# Editing a nanobody against a Microgenomates metallopeptidase family protein

Target sequence: MTLREFEQLVAEALDSIPPEFRKLMDNVEVVVEVWPNPSNPHLFGLYHGVPQTKRTNYHSVLPDKISIFAGPIVMAYGDNPEVIKEQVRNTVLHEVGHHFGMSDEEIRRAEK

Starting nanobody, numbered sequentially along its chain: QVQLVESGGGLVQAGGSLRLSCAASGFTVSTADSGWYRQAPGKEREFVAAIFGEEGNTYYADSVKGRFTISRDNAKNTVYLQMNSLKPEDTAVYYCAVLEEVVDDEIVLYSYWGQGTQVTVSS

The two are predicted to dock like this:
């Protein structure tokens, strides 16, 4: 699978995100990387945000970021487009839900 | 043509040990990312261990840390999983997997999997 094909699957997975999560993502950029930090090479995704303690009187001009890691996902699931889209969608829901304080149960209901 | 052949599975009593082997052909294990995954009936596939890059850095799922050791023998082009202190919860089909990254005009990711070897841990 080319990285470009993977990026297309990510775009398609994002279109399937429920509206309530898409609203939370208005100021969140999704980027594709090949590998995470070497300390955790099996990680599928990671949310990067500005710490809450640094946001006083601050209008963020930089979006938060979710990295989606192609290497770990392709290694775990092969080149099955439907499985990859499902795993990307679930990864995004988990990272966004956790960042905005949703319970694990609320996140799991959205993943169905 | 890449081929992965797992061996070393079987039936073992709890507390016992097994060593799984993954013999590779068609690529060089010293320059690829290799790992072990497992799948029990009715469960999703689970990451077990990986050996990463030319440096051979190793990573483990929390459930197997301290009990399992991944290694490779570059001369034999083979990846190993030493499994000690086995528990019934370790019962699964174990798969060797490799990710090869090829950079040419674009980045291409190739995922290869073996056929799997059954590990059964009895109480």
């Amino acid at each position: 699978m080319t990285l470009r094909e993977f990026e297309q699957l990510v775009a398609e997975a994002l279109d399937s995100i429920p509206p309530e999560f898409r609203k939370l993502m208005d100021n969140v950029e999704v980027v594709v990387e090949v590998w995470p930090n070497p300390s955790n090479p099996h990680l599928f995704g990671l949310y990067h945000g500005v710490p809450q303690t640094k946001r006083t009187n601050y209008h963020s001009v930089l979006p938060d970021k979710i990295s989606i890691f192609a290497g770990p996902i392709v290694m775990a699931y092969g080149d099955n487009p439907e499985v990859i889209k499902e795993q990307v969608r679930n990864t995004v829901l988990h990272e966004v839900g956790h960042h905005f304080g949703m319970s694990d149960e609320e996140i799991r209901r959205a993943e169905k | 043509q890449v081929q992965l052949v797992e061996s070393g599975g079987g039936l073992v009593q709890a507390g016992g040990s097994l060593r799984l082997s993954c013999a590779a052909s068609g690529f060089t294990v010293s320059t690829a990312d290799s790992g072990w995954y497992r799948q029990a009936p009715g469960k999703e596939r689970e990451f077990v261990a990986a050996i990463f890059g030319e440096e051979g850095n190793t990573y483990y799922a929390d459930s197997v840390k301290g009990r399992f050791t991944i290694s490779r023998d570059n001369a034999k082009n083979t990846v190993y999983l030493q499994m000690n202190s086995l528990k019934p919860e370790d019962t699964a089909v174990y798969y060797c997997a490799v990710l090869e990254e090829v950079v040419d005009d674009e980045i291409v990711l190739y995922s290869y999997w073996g056929q799997g070897t059954q590990v059964t841990v009895s109480s």

All structures and binding effects described here were computed, not measured.

## A97W/L99F/L109Y/S111H

A97W/L99F/L109Y/S111H ranked far worse than its parent, the starting nanobody. In the parent's CDR3 loop, Leu99 lay against the target's Trp35, Gly71, Val74 and Met75, and Leu109 against Ala70 and Val74. Ser111 hydrogen-bonded to the backbone of Val74 and Met75, while Ala97 grazed Met75. Adding so many rings may have crowded this patch, but the design could not be placed reliably on the target.

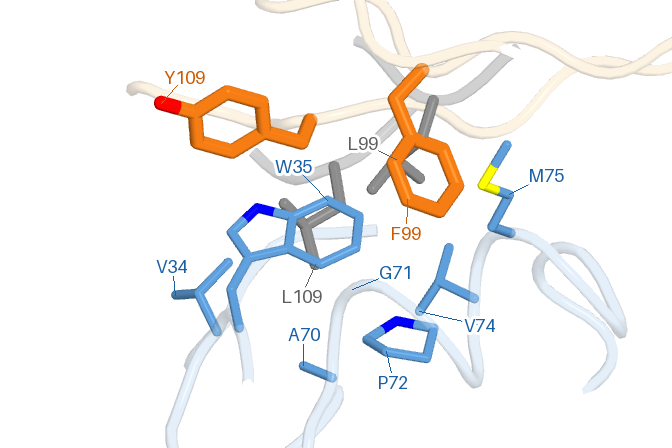
L109Y and L99F overlaid on the parent's pose near target Trp35, Val74 and Met75, with old side chains gray, new ones orange and target residues blue. Dashes in these pictures mark polar contacts in a single prediction; the text goes by what most predictions agree on, which may be fewer bonds.

## Y59S/L99D/V108I/L109E

Y59S/L99D/V108I/L109E was predicted to destabilize the complex greatly, leaving no dependable binding geometry. Both leucines became acids, which are costly to bury against nonpolar groups. The nanobody also lost the Tyr59 ring, which had touched target Pro38, Ser39 and Pro41. Val108 had only brushed the target, making its mild replacement a less likely cause.

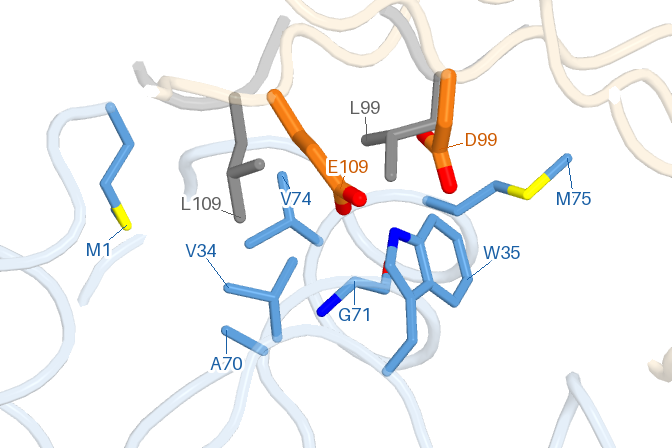
L109E and L99D overlaid on the parent's pose, beside target Ala70, Gly71, Val74 and Met75.

## Y59S/L99E

Y59S/L99E was far inferior by the score, and its placement was uncertain even with Leu109 intact. Serine is probably too short to replace Tyr59's hydrogen bond to the target's Pro38 backbone, and Glu99 would bring a charge up against Val74 and Met75. Either could account for the loss.

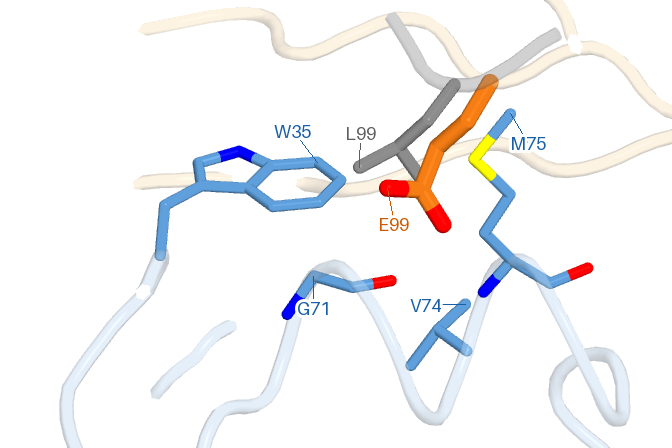
L99E with target Trp35, Gly71, Val74 and Met75.

## S34D/F52L/L99T/L109F

S34D/F52L/L99T/L109F also ranked far worse, with no trustworthy model of the complex. Nanobody Ser34 had just reached target Met75, and Phe52 had rested on Trp35 and Pro41. Shrinking Leu99 while enlarging Leu109 may have spoiled their shared fit around target Val74, though the other edits could have contributed.

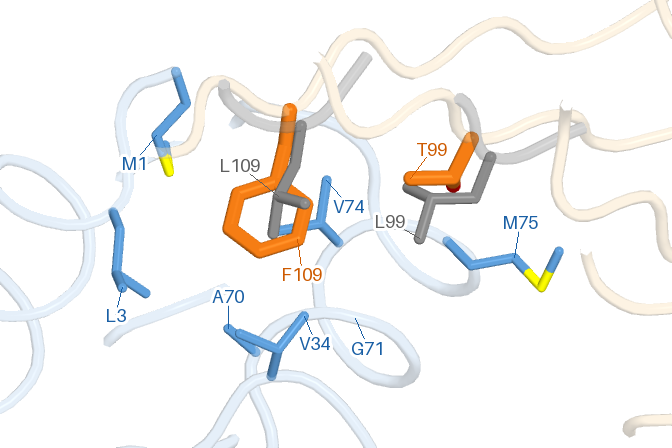
L109F and L99T near target Ala70, Gly71, Val74 and Met75.

## V108L/L109D

V108L/L109D was predicted to destabilize the complex severely, and no clear binding mode emerged. Nanobody Val108 had only skimmed target Met1 and Thr2, whereas Leu109 covered Ala70 and Val74 and made a backbone hydrogen bond with Met1. Aspartate keeps those backbone atoms, so the lost hydrophobic side chain is the likelier explanation.

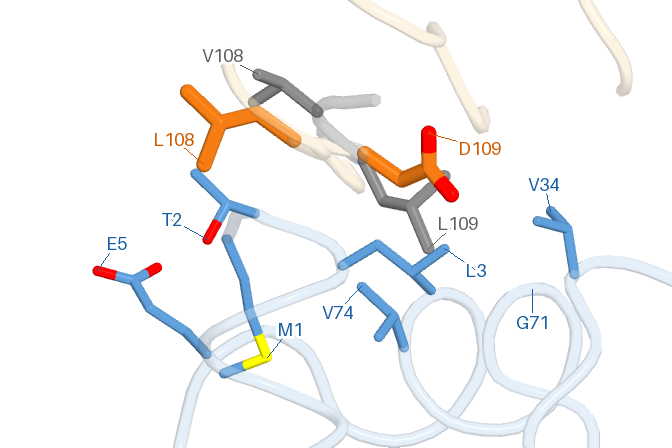
L109D and V108L overlaid on the parent's pose, near target Met1, Thr2 and Val74.

## F52T/S111R

F52T/S111R ranked better and became the parent. Arg111 gave up serine's hydrogen bond to the target's Val74 backbone, kept the one to Met75, and lay along both residues. Arginine plausibly suits this spot because it combines a nonpolar stem with a tip that donates hydrogen bonds.

The smaller Thr52 stayed against target Trp35 but lost Pro41, and its neighbors resettled. Nanobody Asp33 gained a hydrogen bond to Trp35, Ala50 met the same ring, Phe47 moved from target His42 to Leu43, and Tyr59 left Ser39 and Pro41. Either edit could have driven the gain.

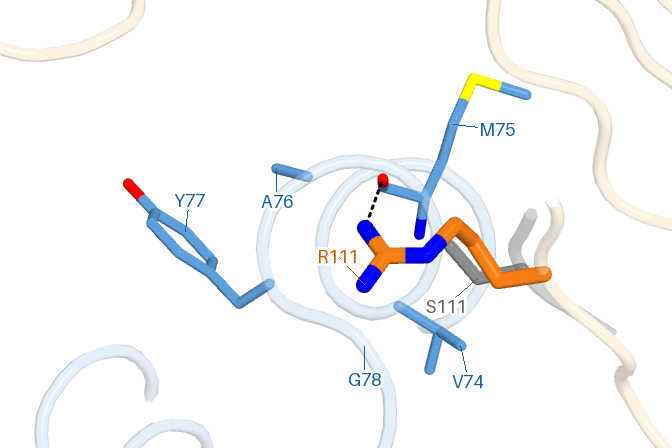
S111R beside target Val74, Met75 and Ala76.

## E106D/I107V

E106D/I107V ranked about level with the parent and was not kept. The shorter Asp106 preserved the salt bridge to target Arg4, added a hydrogen bond to its backbone, and traded contact with Thr2 for Leu3 and Arg4. Val107, like isoleucine, touched Leu3 and paired with its backbone. With the main interactions preserved, this stretch of CDR3 seemed to tolerate trimming.

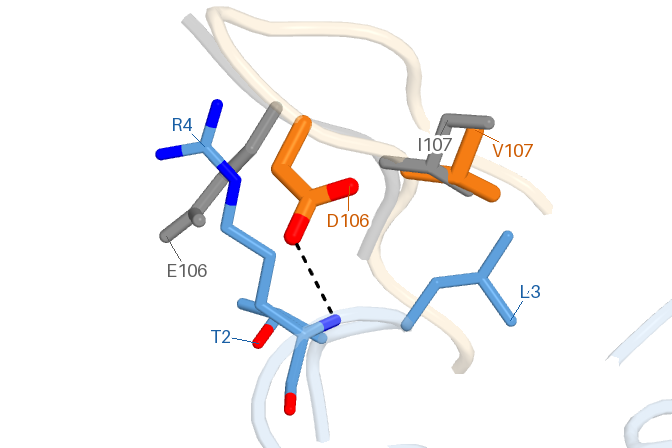
E106D and I107V alongside target Thr2, Leu3 and Arg4.

## S34D/Y59L/L99I/R111D

S34D/Y59L/L99I/R111D proved far inferior by the score and had no reliable placement. In the parent, Tyr59 spanned target Trp35, Pro36, Pro38 and Leu43 and hydrogen-bonded to the Pro36 backbone, which leucine's side chain cannot do. Asp111 likewise could not replace arginine as a donor to the Met75 backbone. Both losses may have mattered, as may the edits at positions 34 and 99.

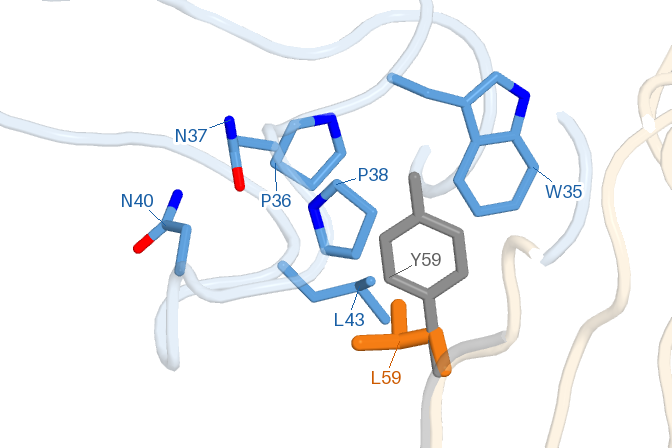
Y59L overlaid on the parent's pose, among target Trp35, Pro36, Pro38 and Leu43.

## S34T/L99F

Although both edits kept their side chains' general character, S34T/L99F ranked far worse and left the binding geometry unresolved. Nanobody Leu99 had sat against target Gly71 and Val74, and Ser34 at the fringe of Met75. Both replacements add bulk, so shape may matter here as much as hydrophobicity.

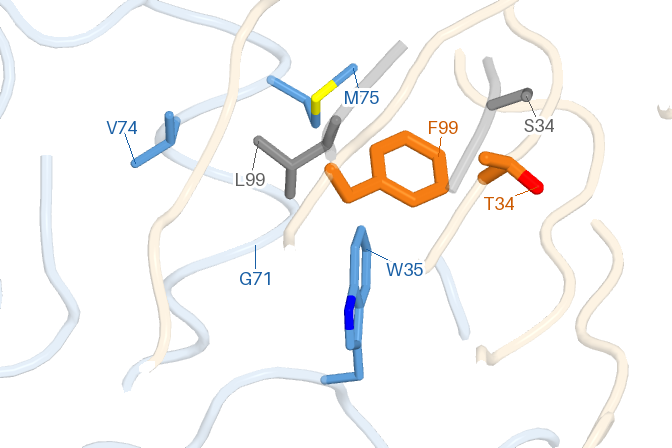
L99F and S34T near target Trp35, Gly71, Val74 and Met75.

## D33M/N57D/L99W/E106Y

D33M/N57D/L99W/E106Y was predicted to destabilize the complex sharply. The edits removed the acids that hydrogen-bonded to target Trp35 and formed a salt bridge with Arg4. They also introduced a charge near Pro38 and a large ring where Leu99 had met Gly71. Without a dependable model, these possible causes could not be separated.

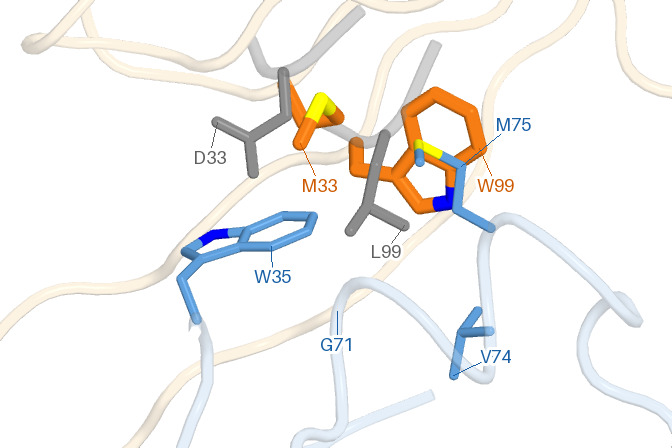
L99W and D33M with target Trp35, Gly71, Val74 and Met75.

## E106R/R111D

E106R/R111D ranked far below the parent and did not settle convincingly on the target. Swapping the charges preserved their sum but probably mismatched both sites. Arg106 would face the target's positive Arg4 in place of a salt bridge, and Asp111 would point an acid toward the Met75 backbone oxygen that had accepted arginine's hydrogen bond.

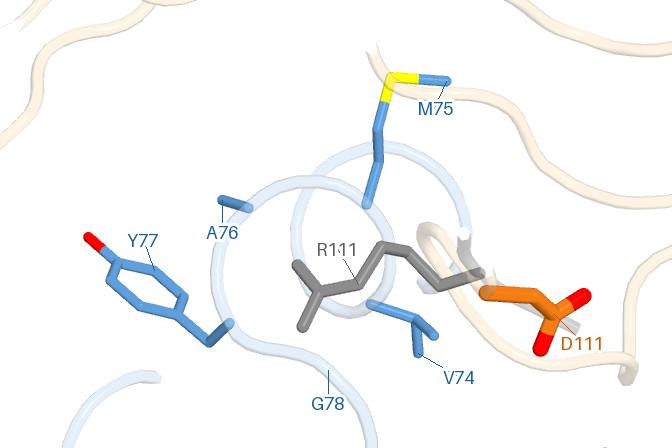
R111D overlaid on the parent's pose, beside target Val74, Met75 and Ala76.

## G35W/N57V

G35W/N57V was far inferior by the score, with its position on the target in doubt. The nanobody's Gly35 had lain just within reach of target Met75, and Asn57 had touched Pro38. Replacing glycine with the largest side chain may have obstructed that close approach, although Val57 could not be ruled out.

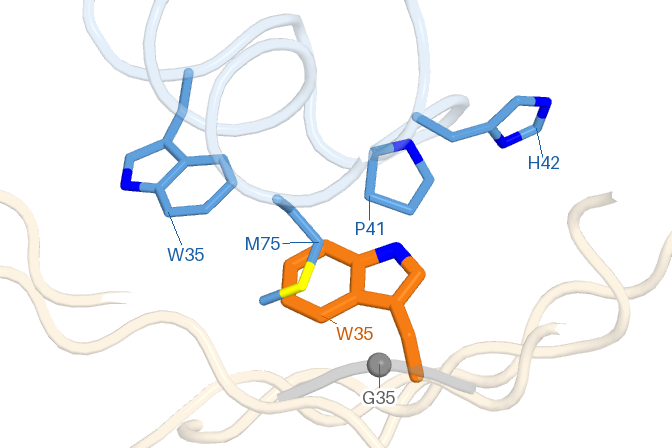
G35W near target Trp35, Pro41, His42 and Met75.

## S34R/G35Q/L109F/R111W

S34R/G35Q/L109F/R111W was predicted to destabilize the complex heavily. Nanobody Ser34 and Gly35, both at the edge of target Met75, acquired long side chains, while rings replaced Leu109 and Arg111 beside Val74. Crowding is a reasonable guess, but the model was too uncertain to show it.

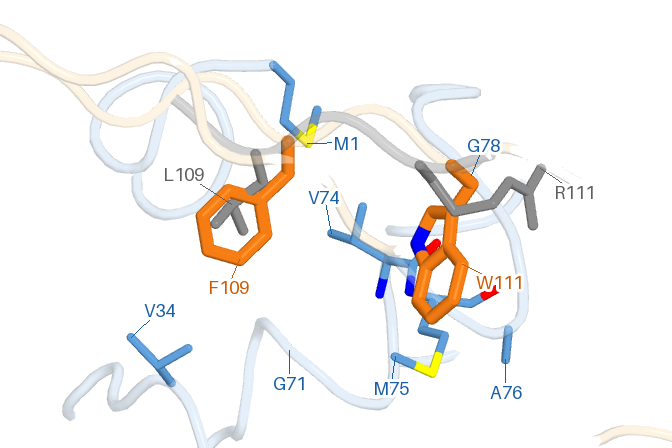
R111W and L109F overlaid on the parent's pose, near target Val74, Met75 and Ala76.

## S34V/N57L

S34V/N57L ranked far worse, again without a credible placement. The parent's contacts explain little here: Ser34 hardly reached target Met75, and leucine looks a reasonable substitute for Asn57 against Pro38. Every design that had altered Ser34 had fared badly, hinting that it supports the nanobody's own structure.

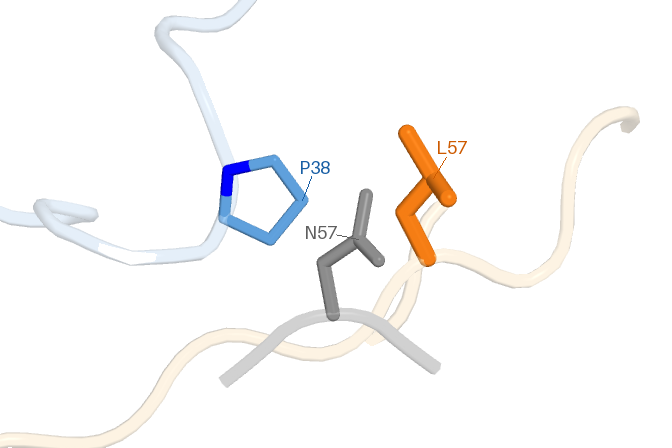
N57L beside target Pro38.

## S34E/T52N/T58G/L99I

S34E/T52N/T58G/L99I was inferior by the score. Glu34, Asn52 and Gly58 made no consistent contact with the target, and Ile99 shifted from target Gly71 and Val74 to Trp35. Nanobody Asp33 lost its hold on Trp35, including the hydrogen bond, and Phe47 lost Leu43. A new contact between Leu109 and target Val34 apparently did not compensate.

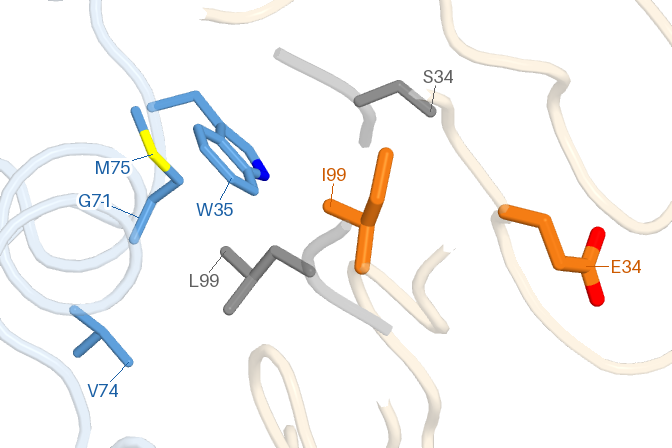
L99I and S34E near target Trp35, Gly71, Val74 and Met75.

## T52P/R111W

T52P/R111W ranked far worse, and no reliable arrangement emerged. Proline may have distorted CDR2 where Thr52 met target Trp35. Tryptophan at position 111 can donate a hydrogen bond, but its rigid ring may not reach the target's Met75 backbone as flexible arginine did.

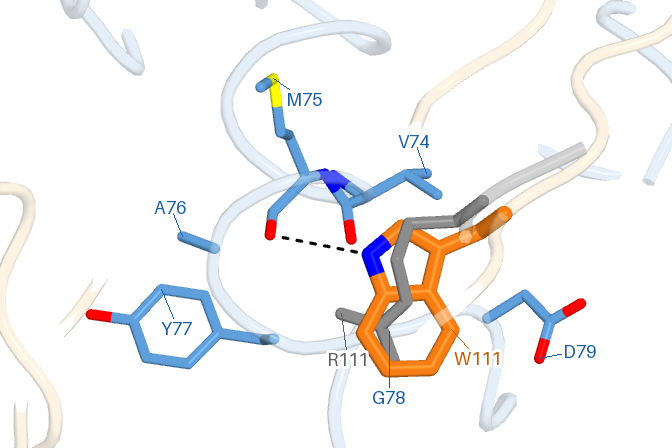
R111W beside target Val74, Met75, Ala76 and Gly78.

## N57W/E101R

N57W/E101R was predicted to stabilize the complex and became the parent. Trp57 kept asparagine's contact with target Pro38, now offering an aromatic face, which often suits proline. Arg101 remained peripheral, brushing Trp35 as well as the Val34 that glutamate had grazed. Elsewhere, Arg111 gained a hydrogen bond to the target's Ala76 backbone. The ring is an appealing explanation, but the charge reversal may also have helped.

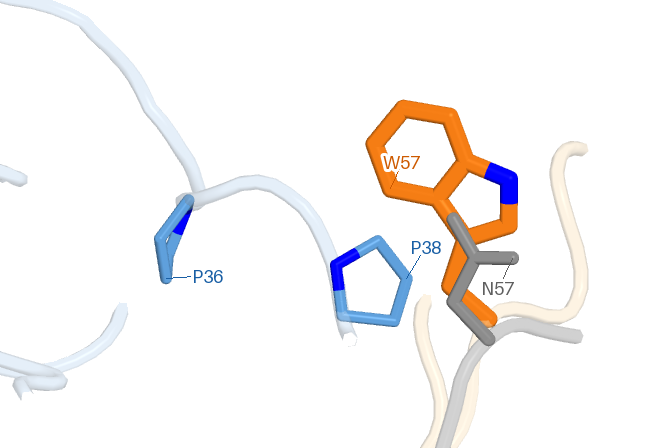
N57W with target Pro36 and Pro38.

## R101Y/E106D/V108E/R111H

R101Y/E106D/V108E/R111H ranked worse despite several new contacts. Tyr101 settled against target Val34, Glu108 moved from Thr2 to Met1 and hydrogen-bonded to its backbone, and Leu109 reached Leu3. Asp106 hydrogen-bonded to Thr2 and the Arg4 backbone but lost the salt bridge. His111 retained arginine's contacts with Val74, Met75 and Gly78, yet lost the bond to the Ala76 backbone. That loss, or the removal of two positive charges, may have outweighed the gains.

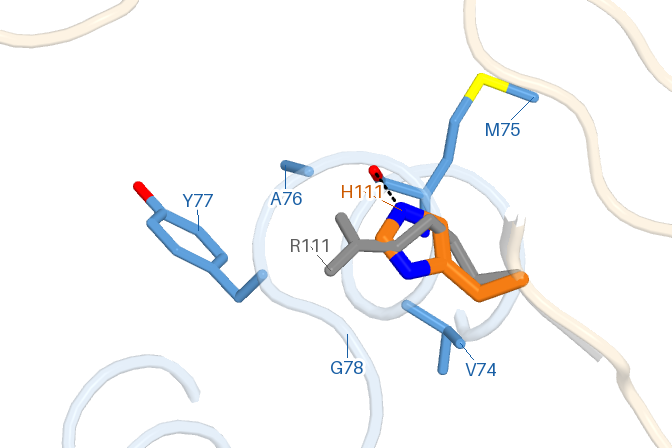
R111H beside target Val74, Met75, Ala76 and Gly78.

## V98T/E106D/I107M/V108E

V98T/E106D/I107M/V108E was superior by the score and was kept. Asp106 exchanged the salt bridge for hydrogen bonds to target Thr2 and the backbone of Leu3 and Arg4. Met107 maintained the side-chain contact and backbone pairing with Leu3, and Glu108 touched Met1 as well as Thr2. Thr98, like valine, only grazed Met75, while nanobody Arg45 regained a hydrogen bond to the Ala76 backbone.

A closer fit to the target's N-terminus may explain the gain, though no edit was isolated. Since E106D and V108E also appeared in the previous design, its decline more likely came from R101Y or R111H.

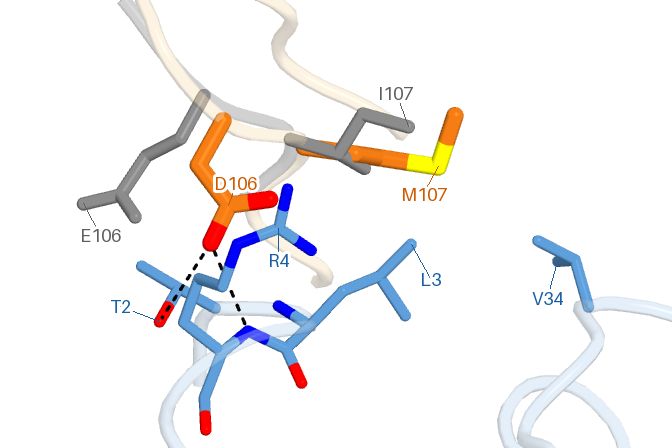
E106D and I107M alongside target Thr2, Leu3 and Arg4.

## The resulting nanobody

The last design was the best overall. Carrying F52T/N57W/V98T/E101R/E106D/I107M/V108E/S111R, it ranked far better than the start, and its interface was predicted with confidence.

Final sequence: QVQLVESGGGLVQAGGSLRLSCAASGFTVSTADSGWYRQAPGKEREFVAAITGEEGWTYYADSVKGRFTISRDNAKNTVYLQMNSLKPEDTAVYYCATLERVVDDDMELYRYWGQGTQVTVSS

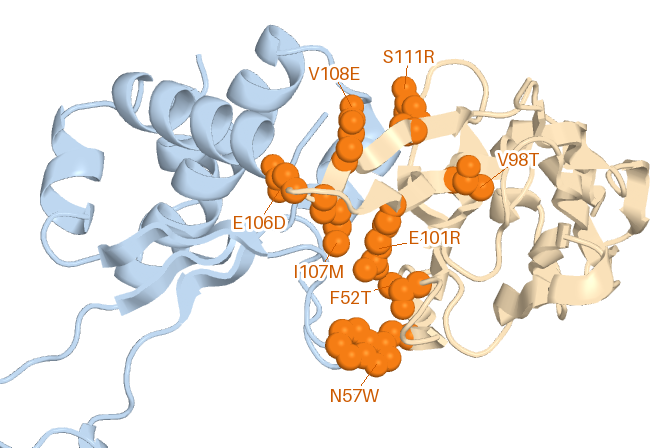
The whole final complex, with the target pale blue, the nanobody pale orange and side chains that differ from the start as orange spheres.

## What this target wants from a binder

On the target's helical patch from Ala70 to Ala76, the predictions favor leucine at nanobody positions 99 and 109, supported by Tyr37 and Ala97. Every design that replaced either leucine ranked worse, although always alongside other edits. They also favor long hydrogen-bond donors, Arg111 and Arg45, for the backbone oxygens of target Met75 and Ala76.

Along the target loop from Trp35 to Leu43, the favored arrangement surrounds Trp35 with small nanobody residues: Ala50, Thr52 and the hydrogen-bonding Asp33. Aromatic rings cover the rest, with Trp57 on Pro38, Phe47 on Leu43, and Tyr59 spanning the loop and bonding to the Pro36 backbone.

At the target's N-terminus, the predictions favor backbone pairing through nanobody positions 107 and 109, a hydrophobic side chain at 107 against Leu3, and an acid at 106 near Thr2 and Arg4. The salt bridge itself appeared dispensable when hydrogen bonds took its place.

With the caution that edits were only tested in groups, the predictions argue against charges or rings in place of the two leucines, larger residues at nanobody Ser34 and Gly35, losing Tyr59, and aspartate or tryptophan at position 111.